The target was a NIPSNAP family protein from Micromonosporaceae.

Target sequence: MITCVVHYVIDPAQIEAFERFAREWMRLVAKHGGVHHGYFLPAEGASDRAEALFSFESLAAYERYRTRFGNDPEFVAADQIREDSGCVLRYERTFMRPFLPST

Starting nanobody, numbered sequentially along the chain: QVQLVESGGGLVQPGGSLRLSCAASGFTLSKYWMSWVRQAPGEGFEWVSSILPDGETVDGDSAKGRFTTSRDDAKNTLYLQMSNLQPEDTGVYYCATLNSSGPGDFYDSWGQGTQVTVSS

Predicted structure:
Amino acid sequence: MITCVVHYVIDPAQIEAFERFAREWMRLVAKHGGVHHGYFLPAEGASDRAEALFSFESLAAYERYRTRFGNDPEFVAADQIREDSGCVLRYERTFMRPFLPST
Amino acid sequence: QVQLVESGGGLVQPGGSLRLSCAASGFTLSKYWMSWVRQAPGEGFEWVSSILPDGETVDGDSAKGRFTTSRDDAKNTLYLQMSNLQPEDTGVYYCATLNSSGPGDFYDSWGQGTQVTVSS
């Protein structure tokens, strides 16, 4: 299993739009075979940082998901929320091996 | 200015071979996750193969056993060696990466593509 960690720099004035974007993204990742672990929004400290984590079985599974991104008009519609609002100023993406607590 | 230029496509008979090249400029190719993606007429995009910064390759189902992705860091060039080509492999082949900022997971730096035609 591999986890994609996304580090966002957001516009704090557009937090409500960022939340709408994040809700759709969580749904679409799940639709396309990923497990989304959630978005982590500013509470105390820097007002313009957010984190998101989602996982796939392998890097190959992520590549198949990434190709579906370009083929699914729902992704275009969800990304339009980000584009119209300007809520995401930039992001960085890192792939990490999950080491999660036992259930 | 980031630029990717594919070449090496052409017309080949079934069972034939081609080597595609992707020359990169404006960035160091070996620092990025680079992918080969193709699009057949009337179809969506299909992931073919990728190479990671550490040199590890990851292959899609269509590439396994037939295609090999490699890179020449001195020439800043990505390669796709294709063998045993079939008519189903016909399409435009792109090299791509996610090289610019944006929230999407789709590739956002692309070459113009190179046409591969496998005629029966």

All structures and effects on binding were computed from models of the complex, and none was measured.

In the first step, the binder's CDR3 mutation P103F left predicted affinity essentially unchanged. Proline had packed against target R82 and Y91, and phenylalanine kept these contacts while adding a backbone hydrogen bond to Y91. The larger ring brought no evident benefit, and the starting design remained the template.

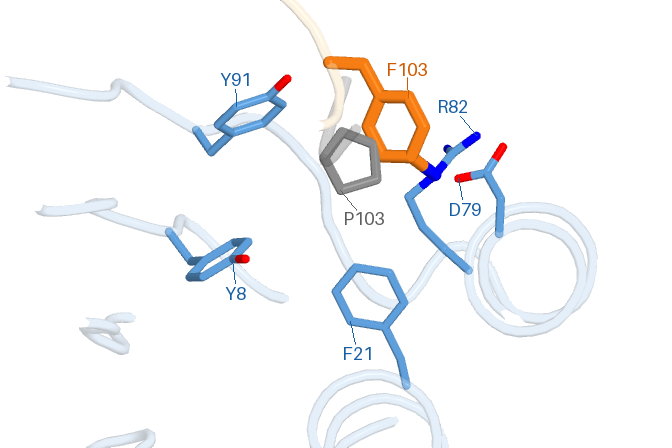
P103F near target R82 and Y91, with the old side chain in gray, the new one in orange and target residues in blue. The close-ups each come from a single predicted structure, whose polar contacts are dashed; only those that persist from model to model count as bonds in the text.

S50D, in CDR2, caused a large predicted loss and was discarded. The serine had hydrogen-bonded to target E63, whereas the variant could not be placed reliably on the target. Aspartate probably set one negative charge against another where a neutral hydrogen-bond donor had been.

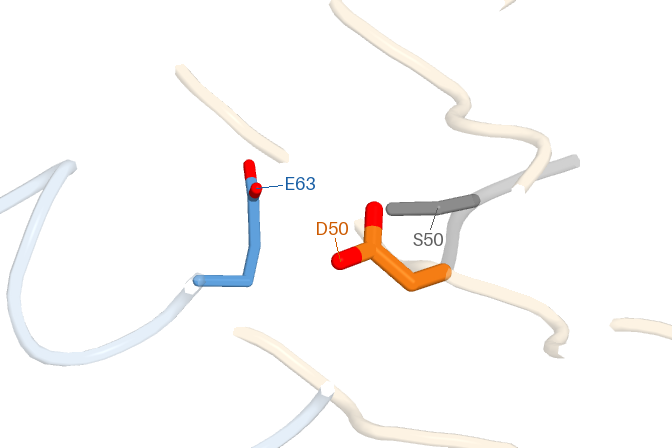
S50D with target E63.

With S101E in CDR3, predicted affinity held steady. Serine and glutamate both only grazed target Y91, so the added charge apparently found no partner. The template was unchanged.

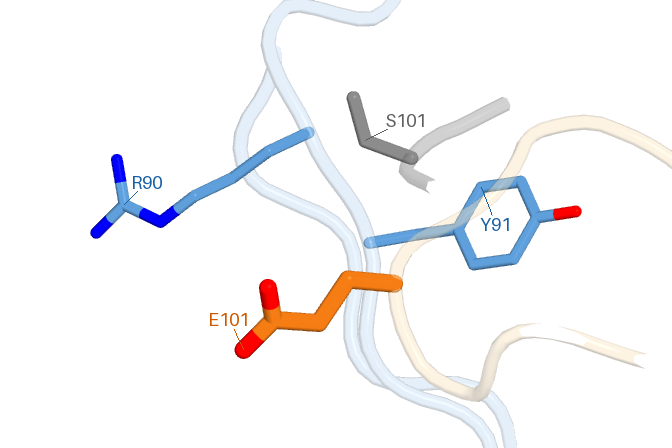
S101E with target R90 and Y91.

The next step combined V58L in CDR2 with S100Y in CDR3, and predicted affinity increased. At binder position 58, packing shifted from target A60 to L59. S100 had scarcely reached target Y91, but Y100 packed against target F95 and formed a backbone-to-backbone hydrogen bond with R93. Binder L98 also gained contact with F95. Better coverage of these hydrophobic side chains may explain the gain, although the mutations were not tested separately. Both entered the template.

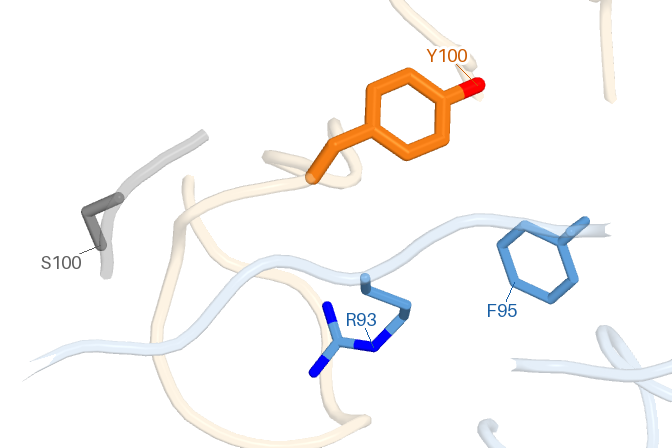
S100Y with target R93 and F95, the old binder superimposed on the new pose.

Predicted affinity rose with G102R, which was carried forward. The backbone hydrogen bond of this CDR3 residue moved from target Y91 to R93, and binder P103 and G104 lost their backbone bonds to Y91. Meanwhile, binder Y100, P103 and D105 gained packing against target R93, R82 and F54, respectively. Since the new bond involved the main chain, the benefit may have come from resettling the loop rather than from arginine's charge.

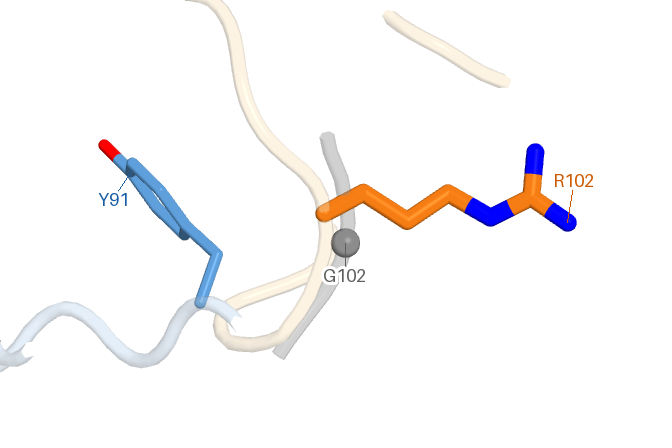
G102R with target Y91.

Together, the CDR3 mutations L98Q and S101R sharply decreased predicted affinity and were dropped. Binder L98 had packed against target R66 and R93, while S101 lay at the fringe of Y91 and E92. The variant yielded no dependable model of the complex, so neither new contacts nor the responsible mutation could be identified.

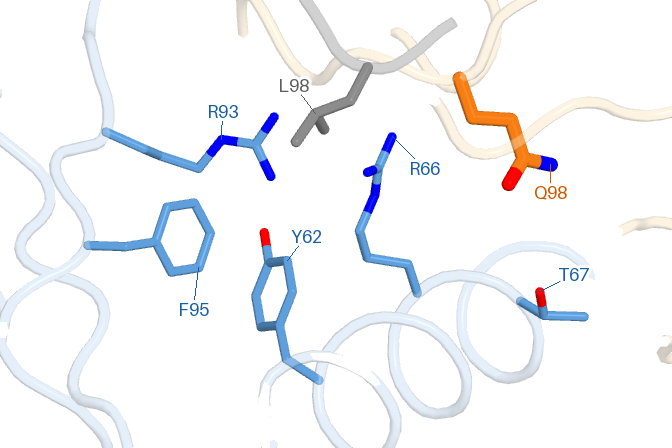
L98Q among target Y62, R66, T67, R93 and F95.

Pairing W33F in CDR1 with Y100W also produced a large predicted loss, with no credible binding geometry. Binder W33 had packed against target L59, Y62, E63 and F95 and hydrogen-bonded to E63, and Y100 had rested on R93 and F95. Phenylalanine lacks the indole NH donor, and tryptophan might crowd position 100, so either could have contributed. Neither was kept.

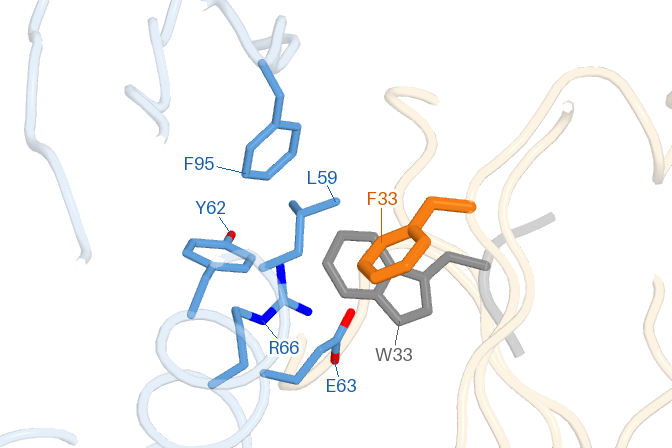
W33F among target L59, Y62, E63, R66 and F95.

For S50H with the CDR3 mutation D105V, the predicted effect was strongly negative, and the pair was rejected. Binder S50 had bonded to target E63. D105 had hydrogen-bonded to target W25, Y62 and Y65, formed a salt bridge with R93 and packed against nearby aromatic rings. Valine cannot supply those polar interactions and histidine is much bulkier than serine, but the variant's placement was too uncertain to reveal what had changed.

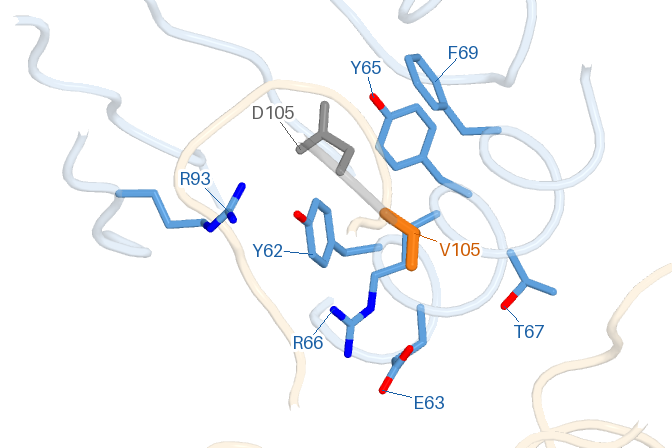
D105V, overlaid on the template's pose, with target residues including Y62, Y65 and R93.

Predicted affinity fell when L98W was combined with G104L in CDR3. W98 added target Y62 and F95 to the leucine's packing partners, R66 and R93. L104 kept the glycine's backbone bond to R93, added one to Y91 and touched D79. However, binder S35 lost a hydrogen bond to target R66, Y100 lost its packing on R93, and D105 lost its packing on W25. The added bulk may have displaced neighboring residues, and the template was retained.

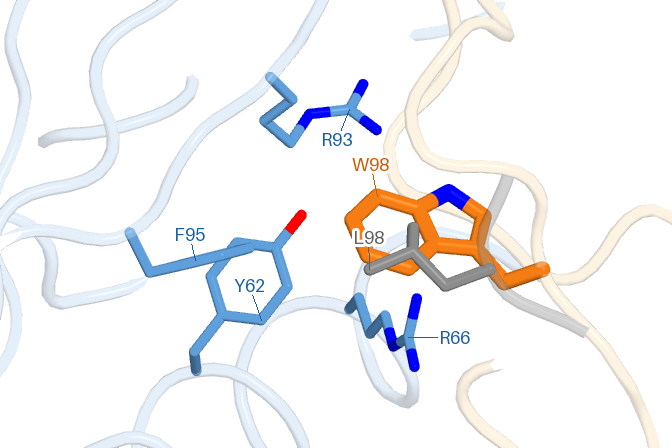
L98W with target Y62, R66, R93 and F95.

L98Q together with R102S gave a predicted gain and became the template. Where leucine had packed against target R66 and R93, glutamine hydrogen-bonded to both, a plausible fit for a polar amide between arginines. S102 preserved the backbone bond to R93, while binder S35 lost its bond to R66. Removing a positive charge near the target's arginines may also have helped, but neither mutation was isolated. The earlier loss with L98Q evidently depended on its sequence context.

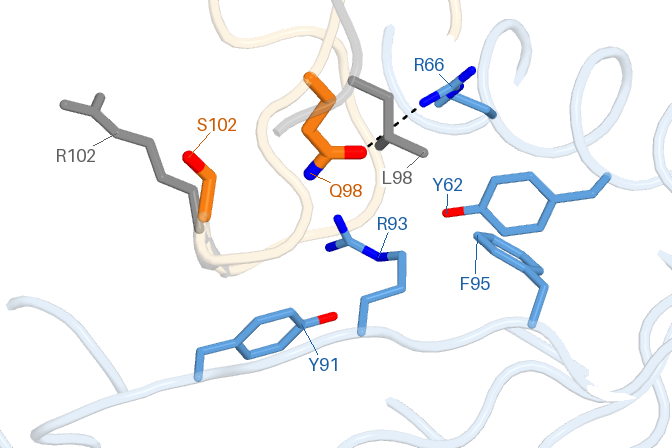
L98Q and R102S with target Y62, R66, Y91, R93 and F95.

The CDR3 pair N99D and S101R made no appreciable difference to predicted affinity and was not adopted. D99 kept the asparagine's backbone bond to target R93, and R101, like serine, only brushed Y91 and E92. A salt bridge between binder framework residue D61 and target R64 disappeared without an evident net cost.

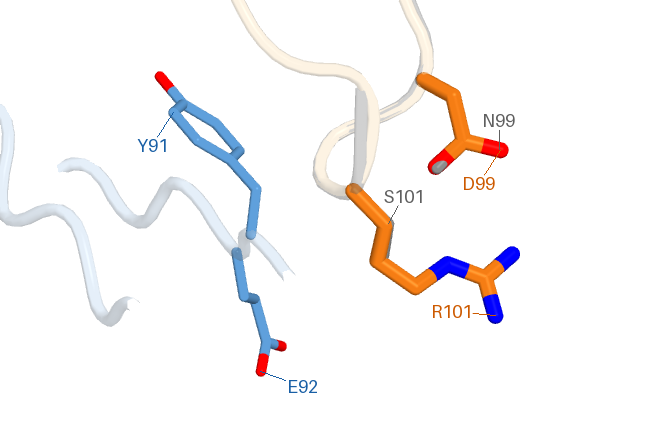
N99D and S101R with target Y91 and E92.

Combining Y32F in CDR1 with S101R decreased predicted affinity, so the template stood. Binder position 32 made no stable target contact with either ring, and R101 lost the serine's marginal contacts. Binder N99 and Y100 gave up their backbone bonds to target R93, while Q98, S102 and G104 gained bonds to Y91, suggesting a less favorable alignment of CDR3. The D61 salt bridge to target R64 was again absent.

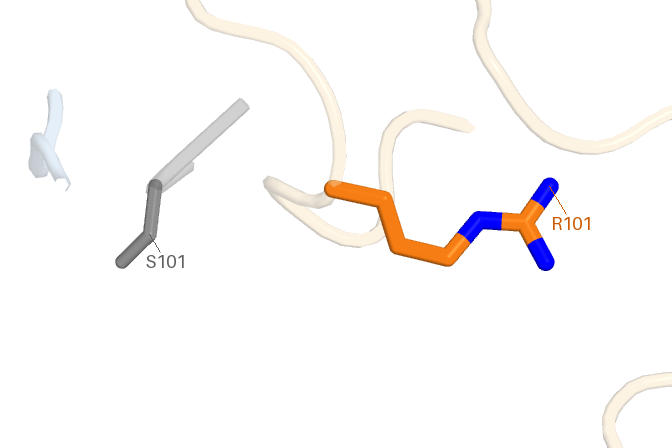
S101R, with the old binder superimposed on the new pose and no target residue near enough to be drawn.

A large predicted loss followed S35F in CDR1 with S101A, and both were set aside. Binder S35 had hydrogen-bonded to target E63, whereas S101 was peripheral. No trustworthy complex emerged. A bulky ring unable to donate that bond was the likelier cause, though this step did not separate the mutations.

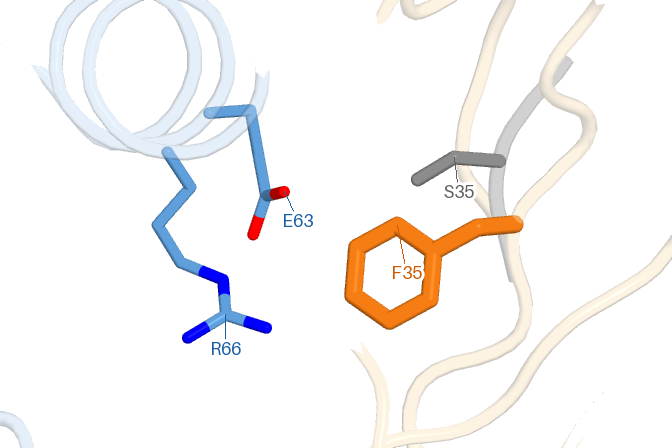
S35F with target E63 and R66.

S101R alone was expected to reduce affinity and was not kept. Arginine lost the serine's light contact with target Y91 and E92. Binder N99 and Y100 again lost their backbone bonds to R93, Y100 moved from F95 to Y91, and Q98 and S102 gained bonds to Y91. This mutation could therefore account for the loss seen alongside Y32F. Its neutral result with N99D hinted that a nearby negative charge might offset it.

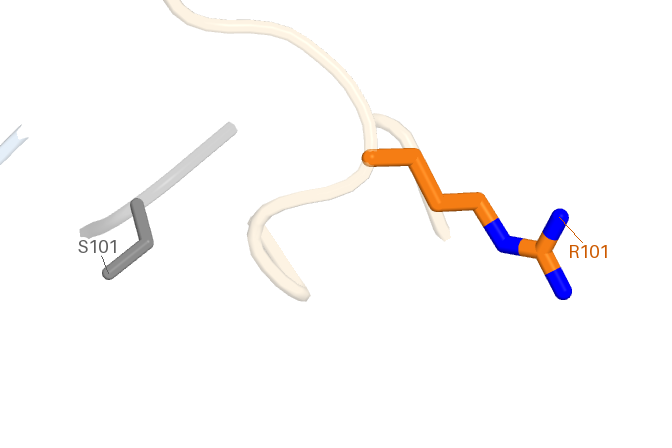
S101R as a single mutation, with the old binder overlaid on the new pose and no target residue within drawing range.

With S35G, predicted affinity fell steeply, and the serine was retained. Glycine lost the hydrogen bond to target E63 and made no lasting contact. Binder S102 and G104 also lost their backbone bonds to target R93, and D105 its packing on W25. Since removing the side chain was enough, the hydroxyl itself appeared to matter.

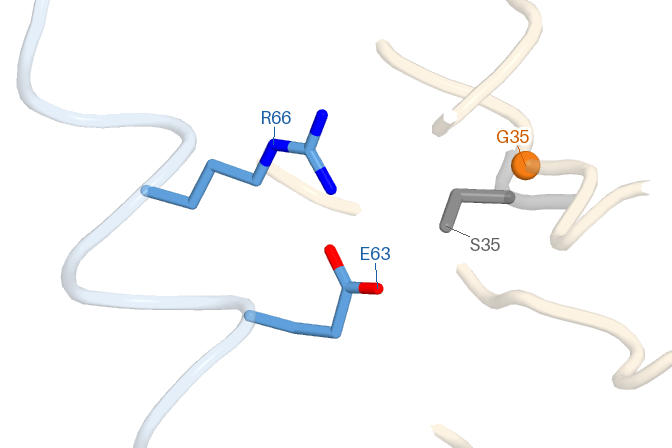
S35G with target E63 and R66.

On its own, S50H was expected to reduce affinity greatly and was rejected. It replaced the serine bonded to target E63 and left no reliably modelled complex. Together with S50D, this suggested a need for a small, neutral donor. S50H was also sufficient to explain the earlier loss with D105V, leaving the effect of that valine unresolved.

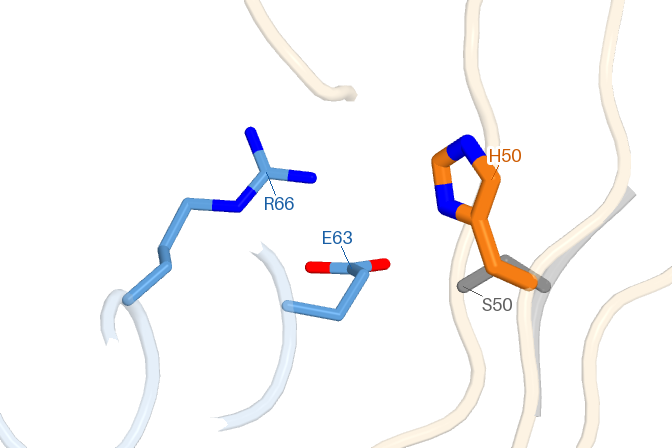
S50H, overlaid on the template's pose, with target E63 and R66.

The best design carried V58L, L98Q, S100Y and G102S. It showed a large predicted gain over the starting nanobody and a confidently modelled interface.

Final sequence: QVQLVESGGGLVQPGGSLRLSCAASGFTLSKYWMSWVRQAPGEGFEWVSSILPDGETLDGDSAKGRFTTSRDDAKNTLYLQMSNLQPEDTGVYYCATQNYSSPGDFYDSWGQGTQVTVSS

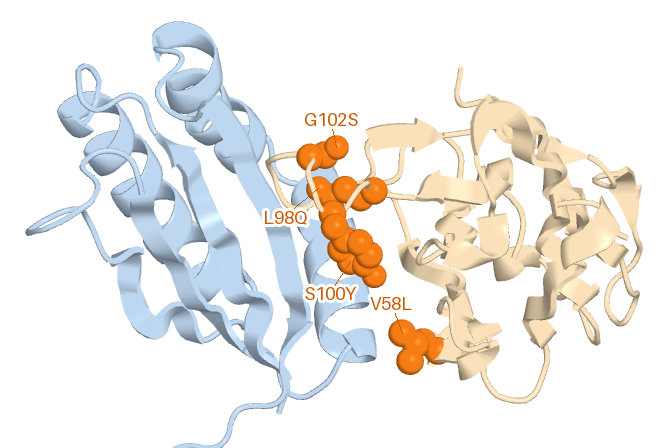
The final complex, with the target in pale blue, the binder in pale orange and side chains that differ from the start as orange spheres.

The predictions favored a binder that surrounded the target's helical E63 with hydrogen-bond donors, here W33, S35, W47, S50 and Y107. Serine was preferred at binder positions 35 and 50, where every variant with added bulk, an acidic group or no side chain fared much worse. Hydrophobic binder residues covered the adjacent surface, with W33 and L58 against target L59, and W33 and Y100 against F95.

In CDR3, the favored design offered backbone hydrogen bonds from N99, Y100, S102 and G104 to the target's strand residue R93, and a glutamine at position 98 between target R66 and R93. Binder D105 bonded to target W25, Y62 and Y65, although its necessity was not established. Positions 101 and 103 tolerated glutamate and phenylalanine, respectively, without predicted benefit. The models argued against an uncompensated arginine at 101, the combination of W33F and Y100W, and enlarging positions 98 and 104 together.